# Nanobody variants against a bacterial DUF736 protein

The target is a bacterial DUF736 domain-containing protein.

Target sequence: MTKLVIGAFKPSRSGGWEGTVRTLVVNAKVRLVPNDDRAGPNAPTFRVMMGSSRIGDAWEARWGSDGGRSYFRVSLDDPFLRMPLSAALFPDEEGANAQLVWTRPSKDEGKDQKPGKSLGGKRAVEG

Starting nanobody, numbered sequentially along the chain: EVQLVESGGGLVQPGGSLTLSCAASGSISSIDIMAWYRQAPGKKRELVAGINILGDIGYMDSVKGRFTISRDNAKNSVYLQMNSLRAEDTAVYYCAALVVDPRGTDYWGQGTLVTVSS

Predicted complex (target, then binder):
């Protein structure tokens, strides 16, 4: 399994997260800032900011419908990216630190743009 | 695409033990959290235990100390060791795989029935 920790974050006083994203082509201070316009279930929980620029969004998710642990689905987008970069932010149990993790997609999934929908032979239903 | 196959359910007496297994295959590098859920008749599905790719573990309060989740990365499998089983643990247990994608497609197994007969 290919996974990379590409960032380290801590809580900010504004109610979000702040830290650094570091990859081969990115080395930036990044903030997850509470989204003041949280209308509806699809609205992001945080705006992802680099300086004054919005470079993405993050959505709160849970390990279950009422699980005790949260994590955040993060999407970063930038004109130098061919497609948005997806990652997960995992706070530790105490909430004092969080790691941003990117996982390389499987090559078997890259045959056609059909993520989990079809197995070529029309797969079984999902539960 | 991720496929999940559960096994290990069955009938057990109160105080007994069972081990549930869940084998993952397909696009498994995209999975961020593997978890066990359960649903008793007439009740909401609830998280039992989960483990993320960093190795962090979470349990629901009622199973702490009795259930243990573990992972075998070589076999792409997760296990739920259930000890000191009680009648209220009777449910269909589901393996789930939660992925990073913000448009989120979570994967679910078919479920395995655990019956604790008093």
């Amino acid at each position: 399994m290919t996974k990379l920790v590409i960032g380290a974050f801590k809580p900010s006083r504004s109610g979000g997260w702040e830290g650094t994203v570091r990859t081969l082509v990115v080395n930036a201070k990044v903030r997850l800032v509470p989204n003041d316009d949280r209308a509806g279930p699809n609205a992001p929980t945080f705006r992802v900011m680099m300086g004054s620029s919005r470079i993405g969004d993050a959505w709160e998710a849970r390990w279950g419908s009422d699980g005790g642990r949260s994590y955040f689905r993060v999407s970063l987008d930038d004109p130098f990216l061919r497609m948005p970069l997806s990652a997960a932010l995992f706070p530790d149990e105490e909430g004092a630190n969080a790691q941003l993790v990117w996982t390389r997609p499987s090559k078997d999934e890259g045959k056609d743009q059909k993520p989990g929908k079809s197995l070529g032979g029309k797969r079984a239903v999902e539960g | 695409e991720v496929q999940l196959v559960e096994s290990g359910g069955g009938l057990v007496q109160p105080g007994g033990s069972l081990t549930l297994s869940c084998a993952a295959s397909g696009s498994i590098s995209s999975i961020d959290i593997m978890a066990w859920y359960r649903q008793a008749p007439g009740k909401k599905r609830e998280l039992v235990a989960g483990i993320n790719i960093l190795g962090d573990i979470g349990y629901m309060d009622s199973v702490k100390g009795r259930f243990t989740i573990s992972r075998d990365n070589a076999k792409n499998s997760v296990y739920l060791q259930m000890n000191s089983l009680r009648a209220e643990d009777t449910a269909v247990y589901y393996c789930a795989a939660l992925v990073v994608d913000p448009r989120g497609t979570d994967y679910w197994g078919q479920g395995t029935l655990v019956t604790v007969s008093s």

Every structure and every effect on binding described here is computed by a predictive model, and none is measured.

## Charged and nonpolar side chains across the CDRs

The first variant combines D56->S in the binder's CDR2 with D106->T in its CDR3, and predicted binding is essentially unchanged. In the starting design, D56 forms a salt bridge with target R69, and D106 forms one with target R73. Serine and threonine are polar but uncharged, so neither can keep such a pairing. The variant's position on the target is uncertain, which leaves the apparent lack of a penalty unexplained. The starting sequence remains the working design.

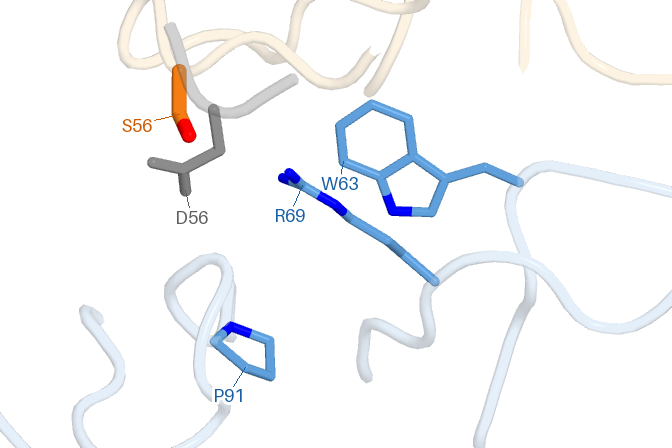
Binder D56->S, with the old side chain in gray, the new one in orange, and target W63, R69 and P91 in blue. Here and below, any dashes link polar atoms that lie close in one sampled model; only those that persist from model to model count as bonds in the text.

With V100->W and D106->G, both in CDR3, the nanobody is predicted to bind worse. V100 rests against target S86 and A87, while D106 pairs with target R73. Tryptophan may be too large for the valine's place, and glycine both removes a charge and loosens the backbone. No dependable pose emerges to tell these possibilities apart, and neither mutation is kept.

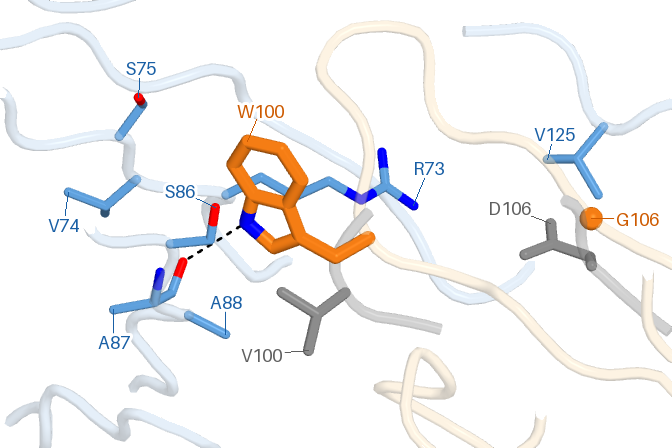
Binder V100->W and D106->G, with target R73, S86, A87 and A88.

D56->E, alone in CDR2, is computed to be unfavorable. Glutamate retains the negative charge that aspartate presents to target R69, but holds it one methylene farther from the backbone. Its new contacts cannot be assigned reliably. The result suggests that charge alone is not enough here, and that reach or flexibility also matters. D56 stays.

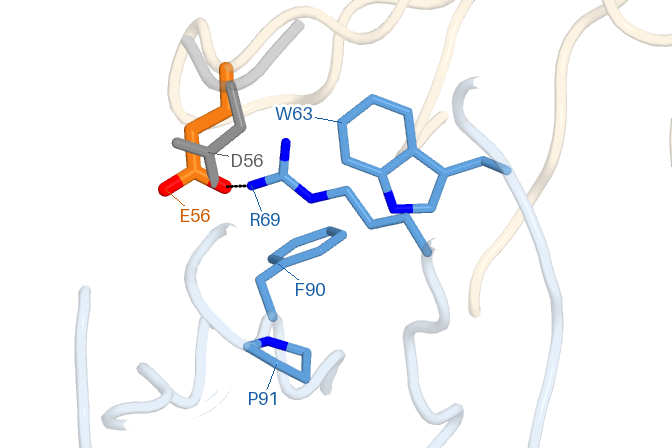
Binder D56->E beside target W63, R69, F90 and P91.

Pairing I33->F in CDR1 with Y107->R in CDR3 makes predicted binding weaker. I33 lies against an aromatic patch formed by target W63, Y71 and F90, whereas Y107 only grazes target P115 and G116. A rigid phenyl ring might crowd a patch that accommodates isoleucine. However, the modelled complex is uncertain and the added arginine could also contribute. Both mutations are dropped.

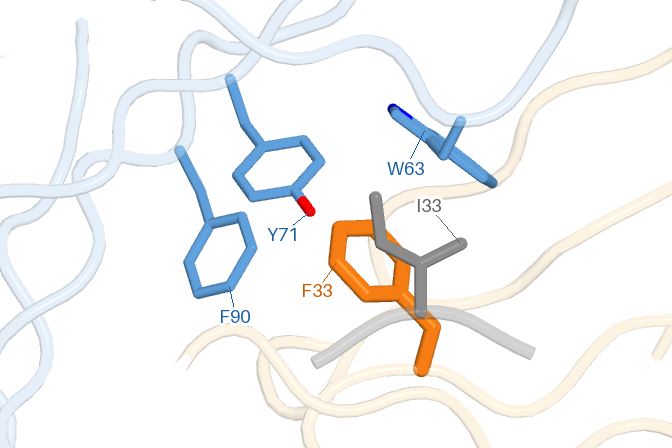
Binder I33->F with target W63, Y71 and F90.

The CDR3 variant carrying L98->F and P102->E is predicted to bind worse. Both original residues lean on tryptophans, L98 on target W63 and P102 on target W59. Phenylalanine changes the shape of the first nonpolar contact, and glutamate puts a flexible, charged side chain where proline constrains the loop. Either could disturb the fit, but there is no reliable pose to show how. The working design stays as it is.

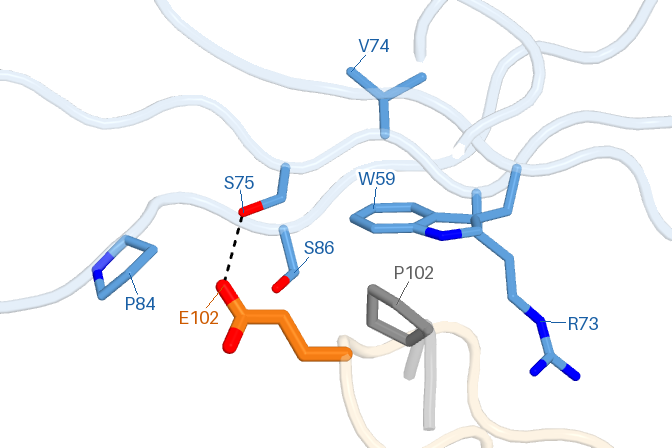
Binder P102->E with target W59, R73, P84 and S86.

For D56->S on its own, predicted binding is weaker. Serine cannot make the CDR2 salt bridge to target R69, a plausible cost. Since the same mutation is roughly neutral alongside D106->T, the threonine may offset the loss, although neither variant is placed firmly enough to reveal a mechanism. Aspartate is retained.

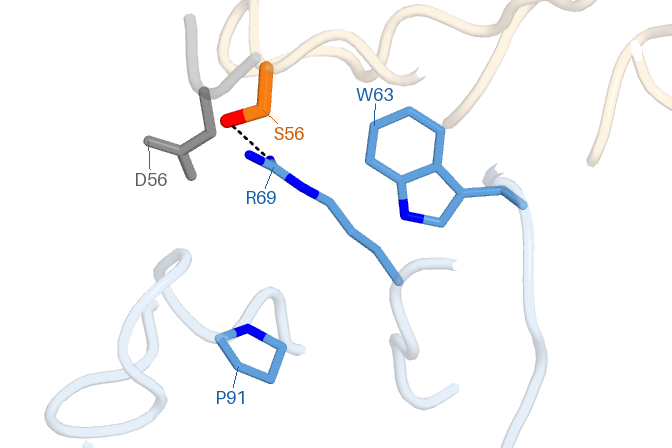
Binder D56->S near target W63, R69 and P91.

One position along CDR2, I57->T leaves predicted binding about the same. I57 hydrogen-bonds to target R69 through its backbone, while T57 makes only glancing contact with target W63 and R69. Neither that bond nor the larger side chain appears decisive in this setting. The mutation is not carried forward.

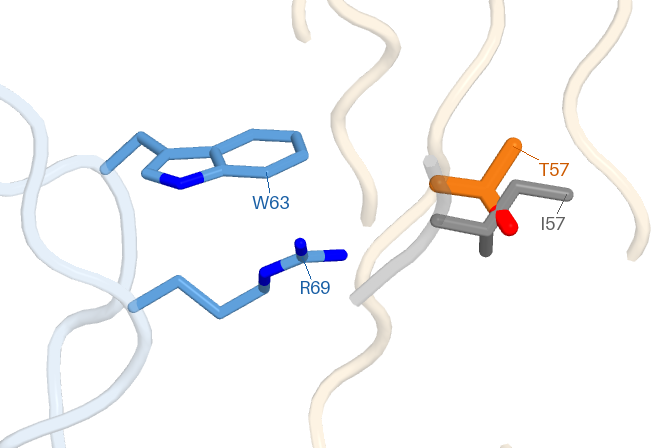
Binder I57->T with target W63 and R69.

V100->N in CDR3 is computed to be strongly favorable. Valine offers only a nonpolar surface to target S86 and A87, whereas asparagine forms a hydrogen bond with the backbone of A87. An available backbone group on a strand is a natural partner for a small amide, which probably accounts for part of the gain. A hydrogen bond also appears between binder D32 in CDR1 and target Y71, so the benefit may extend beyond the mutated site. This variant becomes the working design.

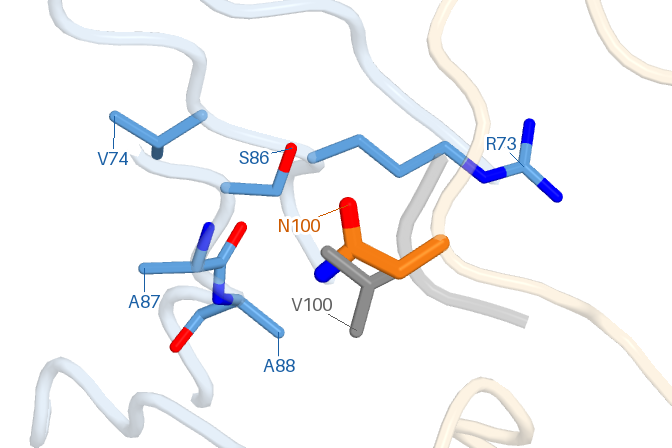
Binder V100->N with target R73, S86, A87 and A88.

## Around target W63, Y71 and F90

Adding G58->Y in CDR2 to the N100 design gives weaker predicted binding. Glycine scarcely reaches target W63, and tyrosine packs against it. Binder I33 also gains contact with target F90, and binder framework residue Y37 gains a hydrogen bond to the W63 backbone, but the bond from binder D32 to target Y71 disappears. That loss may outweigh the gains, so extra packing need not improve the interface as a whole. The working design keeps G58.

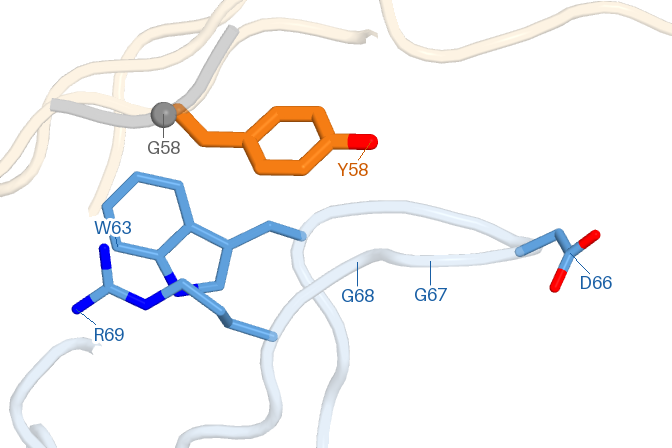
Binder G58->Y with target W63 and the loop from D66 to R69.

A variant with D32->S in CDR1 and G50->L in CDR2 is predicted to bind far worse. D32 both touches and hydrogen-bonds to target Y71, and G50 sits at the very edge of contact with target W63. Serine may be too short to preserve the bond, while leucine may need room that is not there. The model finds no convincing arrangement, so the two effects cannot be separated. Neither mutation is adopted.

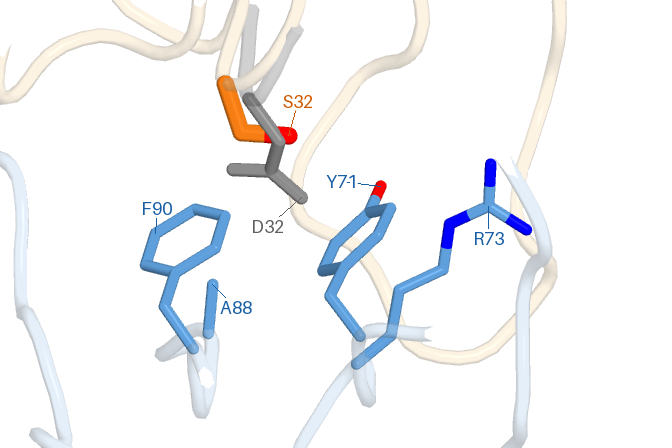
Binder D32->S, overlaid on the earlier design's pose, with target Y71, R73, A88 and F90.

Predicted binding is much weaker with L54->Y in CDR2 and D101->E in CDR3. L54 fits against target strand residues F90, Q99 and V101, while binder D101 has only marginal contact with target R73. The leucine's closer involvement makes the long, flat tyrosine the likelier source of trouble. With paired mutations and an unresolved pose, that remains a guess, and both are set aside.

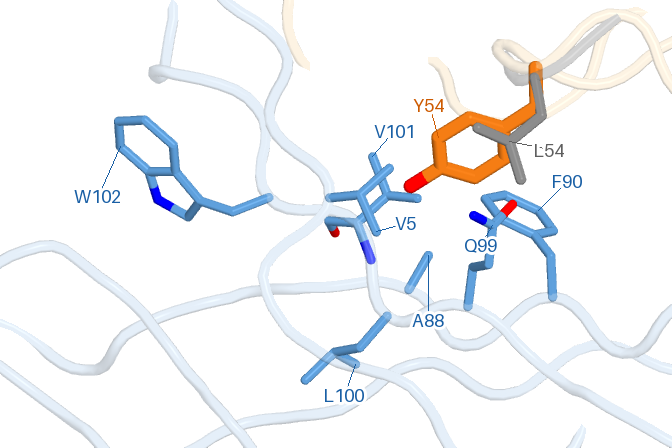
Binder L54->Y, overlaid on the earlier design's pose, with target V5, F90, Q99 and V101.

Together, I57->T in CDR2 and V99->K in CDR3 are computed to be highly unfavorable. In the working design, I57 just brushes target W63 and R69, and the backbone of V99 hydrogen-bonds to target R73. Lysine could disturb that stretch of loop or be repelled by the arginine. The earlier neutral result for I57->T also points toward lysine, but it comes from a different background, and this variant has no trustworthy pose. The pair is dropped.

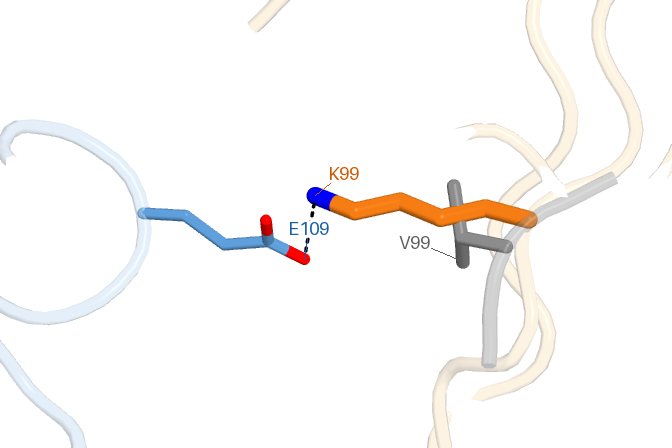
Binder V99->K with target E109.

The single CDR2 mutation N52->F makes predicted binding far weaker. N52 is tucked against target W63 and F90. Phenylalanine might seem a good partner for those rings, yet the variant cannot be placed with any assurance. The space probably suits a compact side chain and cannot take another ring. N52 is retained.

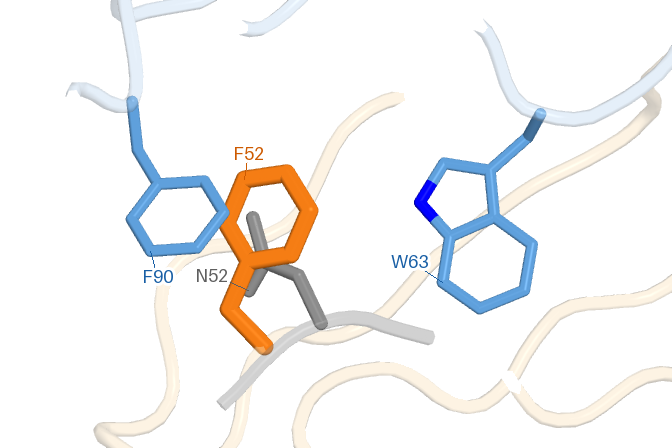
Binder N52->F with target W63 and F90.

With D32->L in CDR1 and I57->M in CDR2, the nanobody is predicted to bind better. Position 32 gives up its hydrogen bond to target Y71 and settles against target A88 and F90, nonpolar partners suited to leucine. M57 makes a backbone hydrogen bond to target R69, where I57 has only slight contact.

The whole pose shifts as well. Binder S30, I33 and L98 gain contacts with target P105, F90 and Y71, respectively. Meanwhile, binder I53 leaves target F90, binder P102 leaves target W59, and binder N100 loses its bond to the target A87 backbone. The gain may come from this overall reseating and cannot be credited to either mutation alone. Both join N100 in the working design.

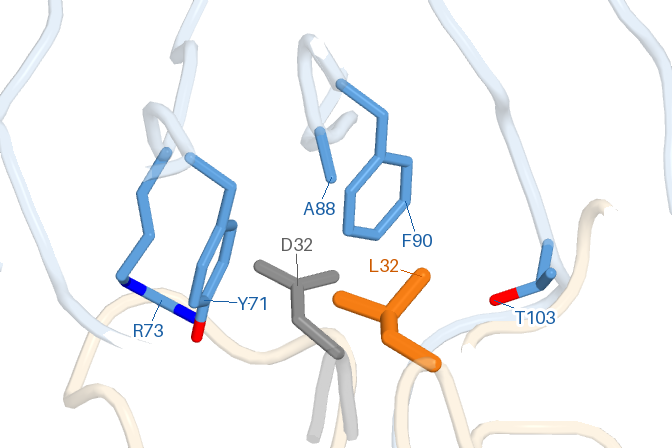
Binder D32->L with target Y71, R73, A88, F90 and T103.

On this background, N52->Q in CDR2 is computed to be unfavorable. Glutamine still contacts target W63 and F90, as asparagine does, but binder S30, L54 and L98 lose their respective contacts with target P105, F90 and Y71. The extra methylene may nudge the surrounding surfaces apart. Along with the phenylalanine result, this suggests a size limit at position 52, and asparagine stays.

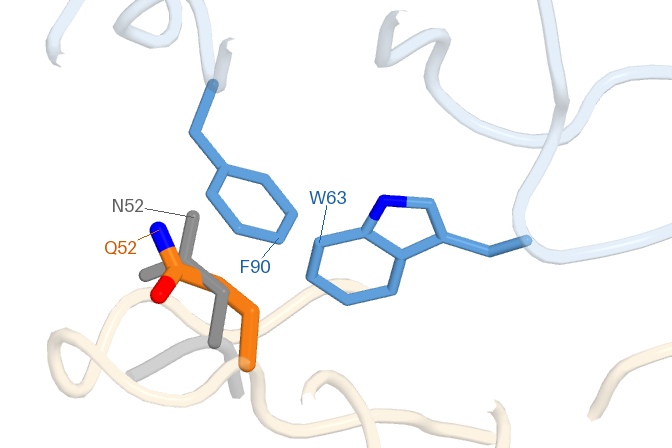
Binder N52->Q with target W63 and F90.

## CDR2 and the far end of CDR3

Combining L54->V in CDR2 with R103->E in CDR3 weakens predicted binding. Leucine lies against target F90, Q99 and V101, while the shorter valine hardly reaches Q99 and V101. Binder R103 contacts target K117, but glutamate only skims target S118 and forms no salt bridge with the lysine. Binder I53 regains contact with target F90, apparently without making up the difference. Lost packing at either site could be responsible, and neither mutation is kept.

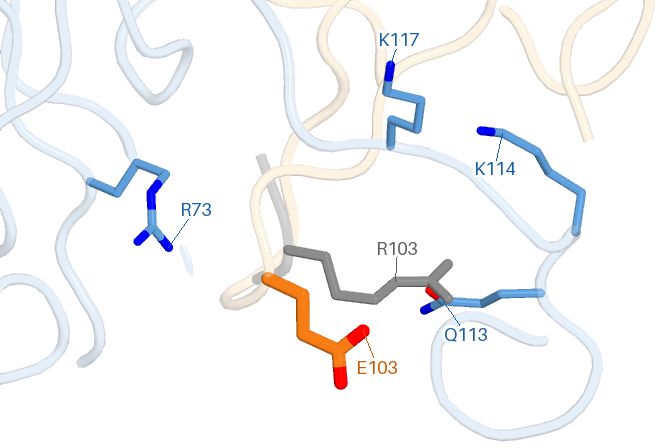
Binder R103->E with target R73, Q113, K114 and K117.

Combining G58->Y in CDR2 with D106->T in CDR3 strengthens predicted binding. Where glycine is almost out of reach of target W63, tyrosine lies against W63, G68 and R69, offering a broad surface to that target loop. D106 by now has only a faint contact with target K122, so it has no salt bridge to lose, and T106 finds no consistent partner. The pose shifts again: binder S30 and L98 separate from target P105 and Y71, and binder N100 loses a hydrogen bond to the backbone of target T103.

G58->Y alone is computed to be unfavorable in the earlier background, where its packing is limited to W63. L32 and M57 may let the ring sit differently, or T106 may contribute indirectly, but these variants do not distinguish the two explanations. Both mutations are carried forward.

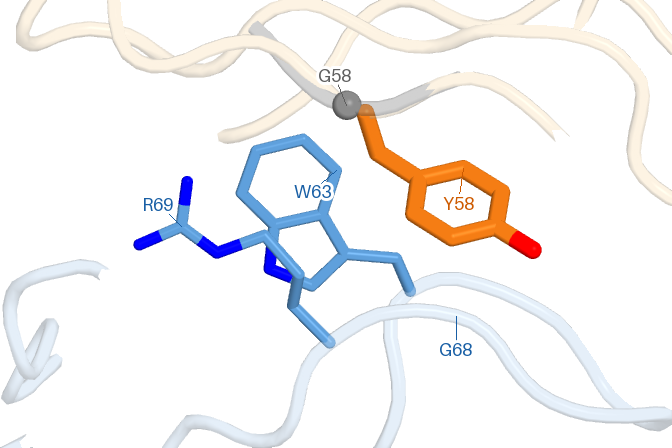
Binder G58->Y with target W63, G68 and R69.

## The interface as a whole

The best design of the series carries D32->L, I57->M, G58->Y, V100->N and D106->T. It is predicted to bind far better than the starting nanobody, and its interface is modelled with confidence.

Final sequence: EVQLVESGGGLVQPGGSLTLSCAASGSISSILIMAWYRQAPGKKRELVAGINILGDMYYMDSVKGRFTISRDNAKNSVYLQMNSLRAEDTAVYYCAALVNDPRGTTYWGQGTLVTVSS

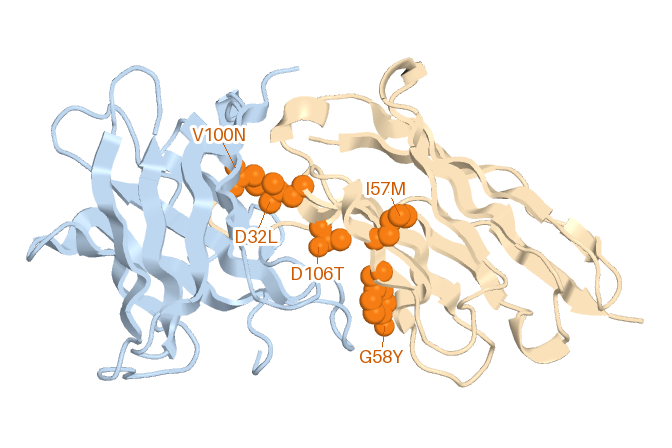
The whole final complex, with the target in pale blue, the binder in pale orange, and side chains that differ from the start as orange spheres.

The predictions favor a binder that covers target W63, Y71 and F90 with closely fitted, mostly nonpolar side chains. Binder I33 touches all three rings, L32 covers target A88 and F90, and the compact N52 fits against W63 and F90. Binder L47, D56, Y58 and L98 also surround W63, while framework Y37 hydrogen-bonds to its backbone. Aspartate is preferred over serine or glutamate as single changes at 56, although its initial salt bridge is absent from the final model. Nearby, binder L54 spans target F90, Q99 and V101, a surface that appears to suit a medium-sized aliphatic side chain.

Around this patch, the predictions favor hydrogen bonds involving backbone atoms. The clearest single preference is for a small amide at binder position 100, which in the final model bonds to the backbone of target S86 and to target T103. The backbones of binder I53, M57 and P102 engage target K3, R69 and R73, respectively. A negative charge at binder position 106 appears dispensable.

The predictions argue against enlarging binder position 52. Less certainly, because the mutations come in pairs, they disfavor aromatic residues at 33, 54, 98 and 100, leucine at 50, valine at 54 and lysine at 99. Tyrosine at 58 is favored only in combination with other changes, so its value has to be judged in the design that carries it.